# Substitutions in a nanobody against a CHRD domain-containing protein

The target is a CHRD domain-containing protein from Comamonadaceae.

Target sequence: MLNRSTFLRTCMAAAVVAVAATGCGQMRPSEKIDIYEATLSGAQEVPANASKGRGAAEVMFNHNTSKLTWKITYSDVTSPTMGHIHGPAPMGKNAGVVIPFANVITQPIQGEAVLTSAQAADLMAGLWYVNIHSTQFPGGEVRGQLQRRQ

Starting nanobody, numbered sequentially along the chain: EVQLVESGGGLVQPGGSLRLSCAASGRWVGIPYMAWYRQAPGKGRELVAGIVRNGGADYADSVKGRFTISRDNAKNTLYLQMNSLRPEDTAVYYCVAWVYRIEPGFPGYLDLYEYWGQGTLVTVSS

Every structure and binding outcome described here is computed rather than measured.

## CDR1 and CDR3 positions 110 and 111

The first trial pairs P32N with Y33S in CDR1, and binding is predicted to be far looser than for the starting design, the initial reference. Binder Pro32 originally rests against target Met82, and binder Tyr33 against target Thr81 and Met82. With two small polar replacements, the nanobody cannot be placed reliably. Lost hydrophobic packing is a plausible cause.

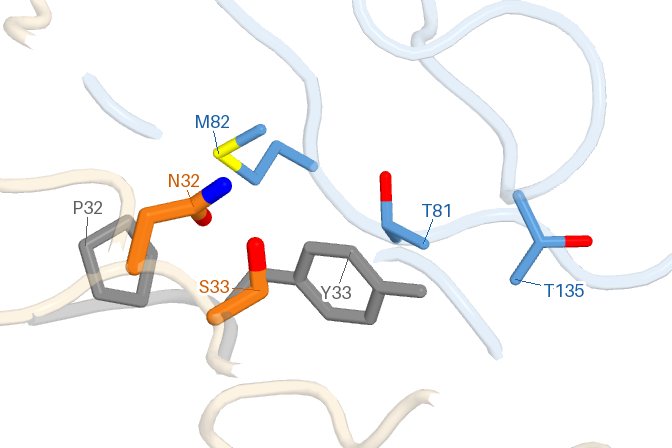
P32N and Y33S, overlaid on the earlier pose, with old side chains gray, new ones orange and target Thr81, Met82 and Thr135 blue. These views use one predicted model apiece and draw its polar contacts as dashes; only those that persist from model to model count as bonds in the text.

Applied alone, P32L is predicted to be strongly detrimental to binding. No dependable pose emerges, although leucine is also nonpolar. The contact with target Met82 may need proline's compact ring or its restraint on the backbone.

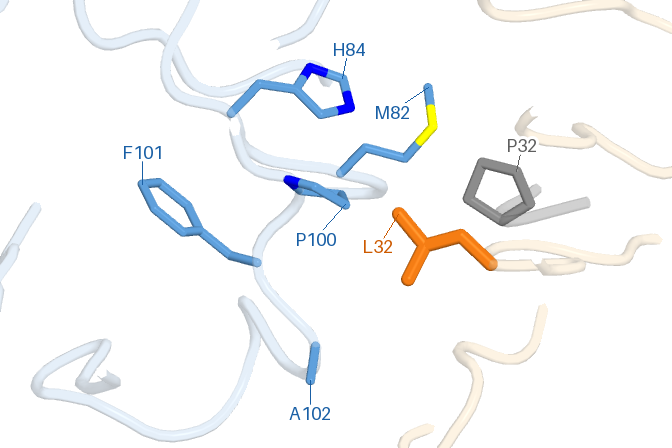
P32L beside target Met82, His84 and Pro100.

The CDR3 variant D111K performs far worse than the reference in the prediction. Binder Asp111 only grazes target Gly96, yet lysine leaves the pose uncertain. So slight a contact does not explain the loss, though reversing the charge might disturb the loop.

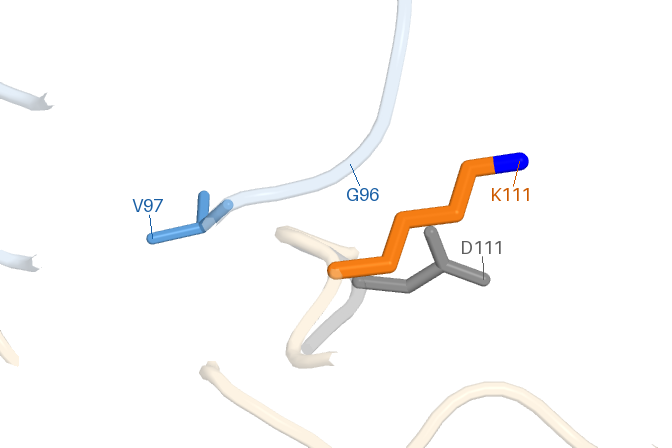
D111K, overlaid on the earlier pose, near target Gly96 and Val97.

With Y33M, predicted binding is on par with the reference, and tyrosine stays. Methionine keeps the contact with target Thr81 and exchanges Met82 for Thr135, suggesting that a long, flexible side chain can find comparable packing here.

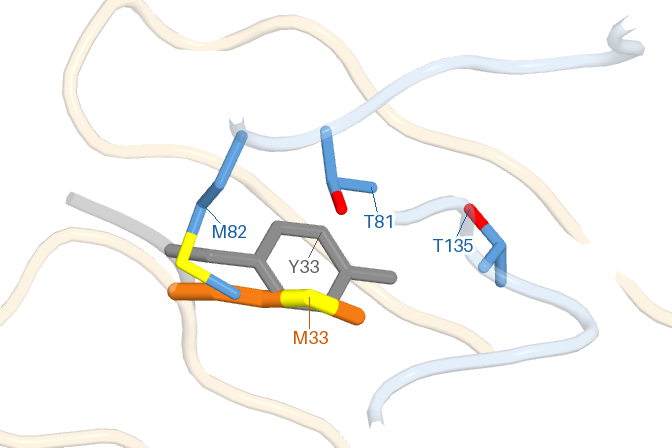
Y33M beside target Thr81, Met82 and Thr135.

L110R is predicted to be highly detrimental to binding. Binder Leu110 forms a backbone-to-backbone hydrogen bond with target Val97 and lies against target Pro100, whereas the arginine variant has no reliable pose. A charged group is probably ill suited to this nonpolar patch.

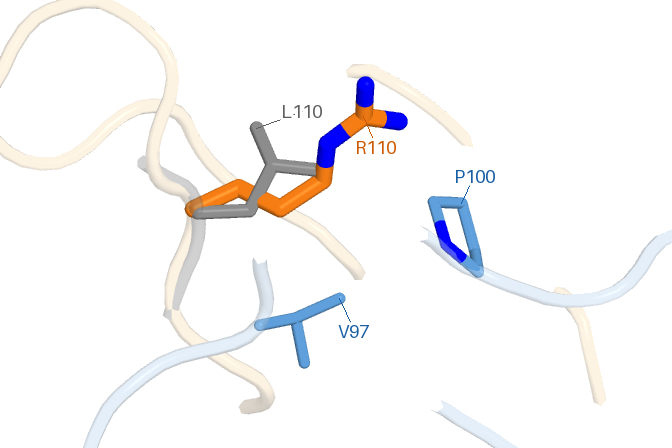
L110R beside target Val97 and Pro100.

The modelled Y33W variant performs worse than the reference. Tyrosine's packing against target Thr81 and Met82 gives way to an uncertain pose, perhaps because the larger, rigid indole does not fit.

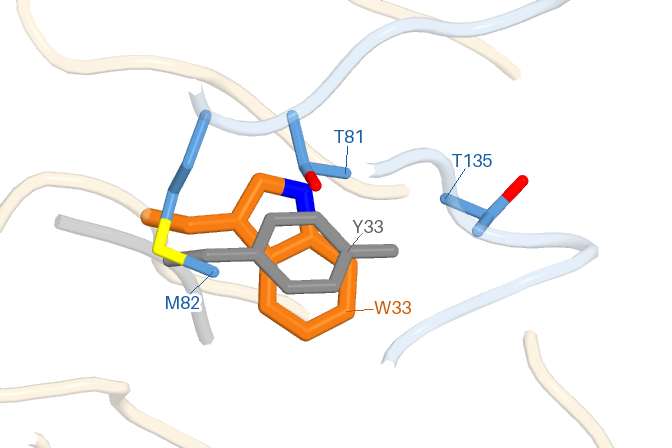
Y33W beside target Thr81, Met82 and Thr135.

## CDR3 position 106 and the packing sites

F106R is predicted to bind more tightly, and this variant becomes the reference. Binder Phe106 has no persistent contact, while arginine hydrogen-bonds to the backbone of target Gly87 and lies against Pro88. Arginine plausibly suits this target loop because its tip can donate to a carbonyl while its stem packs against proline.

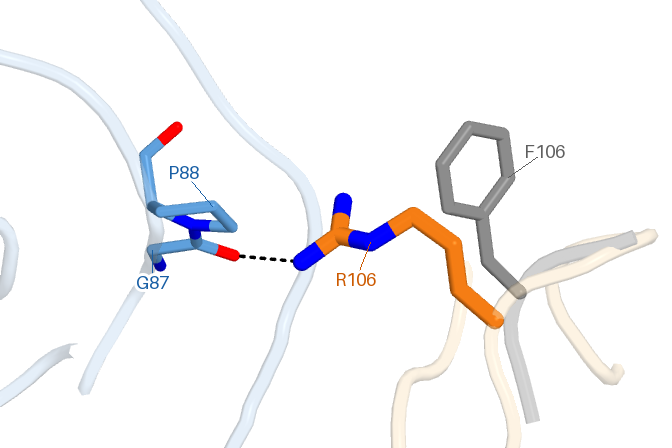
F106R beside target Gly87 and Pro88.

Applied to this binder, L110M is predicted to be neutral and is not retained. Methionine preserves the backbone bond to target Val97 and the packing against Pro100, and also packs against Val97. Either hydrophobic side chain appears sufficient.

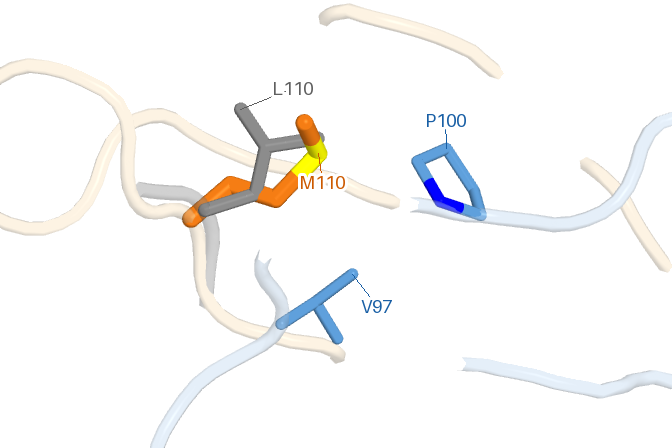
L110M beside target Val97 and Pro100.

The R106I variant is computed to perform worse than the reference. Isoleucine, shorter and without a side-chain donor, loses the contacts with target Gly87 and Pro88. Binder Tyr109 gains a hydrogen bond to target Trp128, which apparently does not compensate.

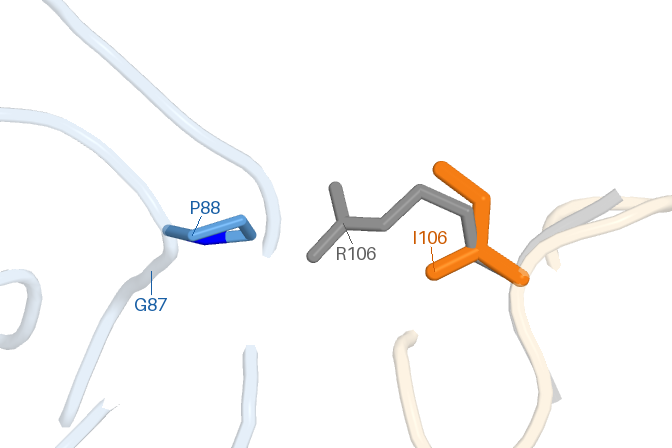
R106I near target Gly87 and Pro88.

Y33T is expected to bind more loosely than the reference. Threonine touches target Thr81 and Met82 just as tyrosine does, so the contact partners do not explain the decline. A short, branched side chain may cover them less fully.

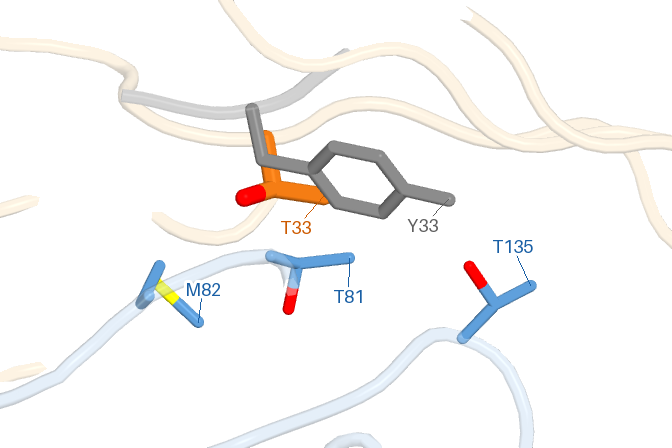
Y33T beside target Thr81, Met82 and Thr135.

Together, N54S in CDR2 and R106L are predicted to be strongly detrimental. Serine loses a marginal contact with target Asn103, and leucine loses arginine's contacts with target Gly87 and Pro88. The latter loss echoes R106I, but this trial cannot apportion the larger decline between its substitutions.

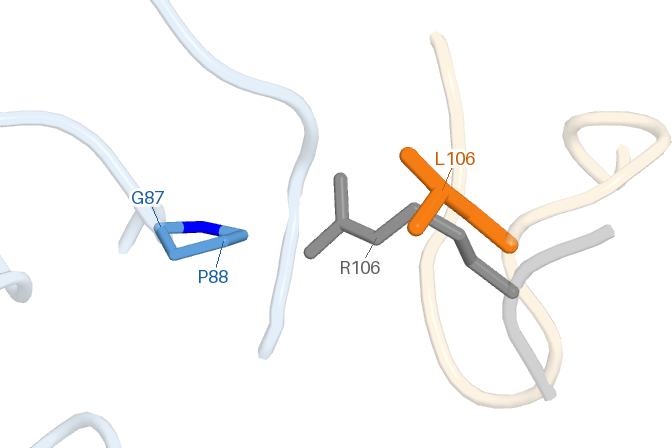
R106L near target Gly87 and Pro88.

## The periphery of CDR1 and CDR3

Combining W28T with V29F leaves predicted binding level with the reference, and neither is kept. These CDR1 positions make no lasting contact with the target before or after, which may explain their tolerance of changes in size.

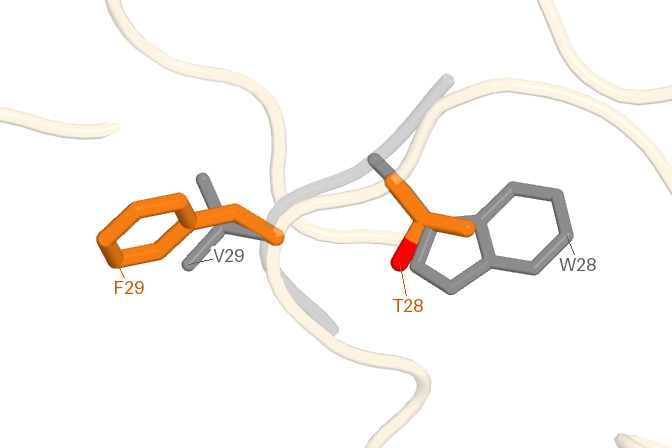
W28T and V29F, with no target residue close enough to be drawn.

I102P in CDR3 is predicted to benefit binding and is carried into the reference. Neither side chain engages the target steadily, so direct contacts offer no explanation, though proline may stiffen the loop in a favorable shape. Binder Tyr109 gains a hydrogen bond to target Trp128, but that bond also accompanies the unfavorable R106I.

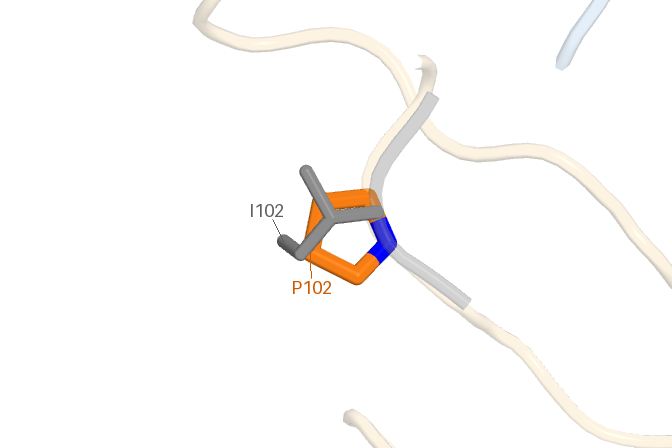
I102P, with no target residue close enough to be drawn.

The variant carrying V29F and E103R performs better in the prediction and becomes the reference. Binder Glu103 only brushes target Gly96, whereas arginine packs against it and hydrogen-bonds to the backbone of target Gly87. Binder Phe29 gains a faint contact with target Pro100, and binder Asn54 shifts its hydrogen bond from target Asn103 to the backbone of Ala102. The contacts suggest a role for arginine, but neither substitution is tested alone.

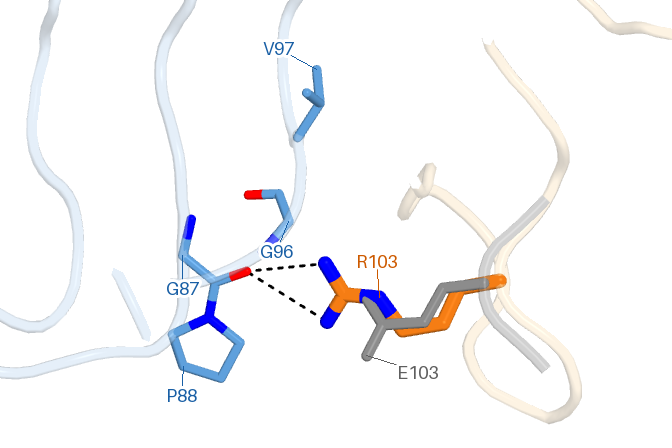
E103R beside target Gly87, Pro88, Gly96 and Val97.

## CDR3 positions 109 to 111

With Y109N and L110V, binding is predicted to be far looser than for the reference. Binder Tyr109 lies against target Gly87, Pro88, Val98 and Gln119 and hydrogen-bonds to Asp122, while binder Leu110 covers target Val97 and Pro100. The variant cannot be placed with confidence, plausibly because shortening both side chains removes much of this packing.

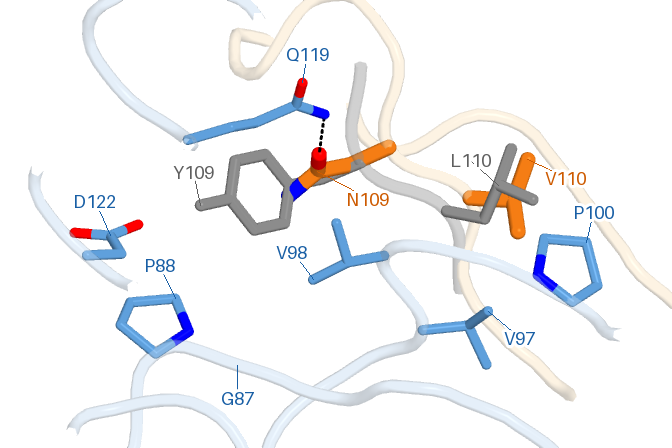
Y109N and L110V among target Pro88, Val97, Val98, Pro100 and Asp122.

Y109R with D111E is predicted to be severely detrimental to binding. Tyrosine's contacts and aspartate's light touch on target Gly96 give way to an unreliable pose. Arginine could in principle pair with target Asp122, but may not replace the aromatic packing. Its effect cannot be separated from that of the glutamate.

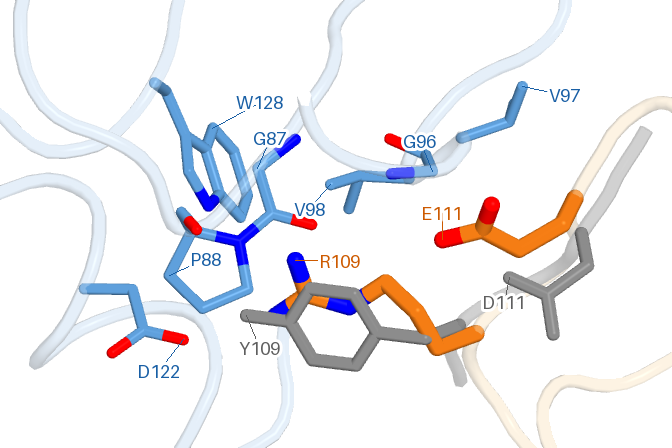
Y109R and D111E, overlaid on the earlier pose, near target Pro88, Gly96, Val98, Asp122 and Trp128.

## The interface as a whole

The best design carries V29F, I102P, E103R and F106R, and is predicted to bind far better than the start, with a confidently modelled interface.

Final sequence: EVQLVESGGGLVQPGGSLRLSCAASGRWFGIPYMAWYRQAPGKGRELVAGIVRNGGADYADSVKGRFTISRDNAKNTLYLQMNSLRPEDTAVYYCVAWVYRPRPGRPGYLDLYEYWGQGTLVTVSS

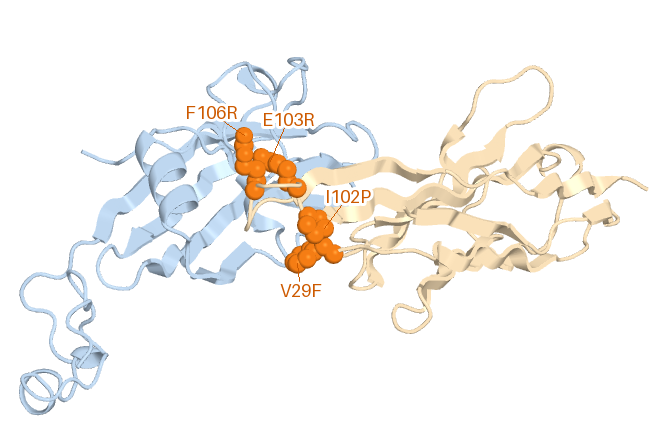
The final complex, with the target pale blue, the binder pale orange and side chains that differ from the start as orange spheres.

The predictions favor a binder that covers target Thr81 and Met82, here through Pro32, Tyr33, Val52, Trp98 and Leu112. Position 32 does best as proline, and position 33 as tyrosine or methionine. In CDR3, they favor Tyr109, which combines ring packing with a bond to target Asp122, followed by leucine or methionine at 110 and aspartate at 111. Binder Asp58, Tyr100 and Gly108 hydrogen-bond to target Ser79, His84 and Gln119 respectively, although no trial varies them.

Proline at 102 and an arginine within reach of the target's Gly87 backbone are also favored. Binder Arg106 supplies that bond when introduced, whereas Arg103 supplies it in the final model. The predictions argue against leucine at 32, threonine or tryptophan at 33, hydrophobic replacements for Arg106, positive charge at 110 or 111, and the paired substitutions that remove Tyr109.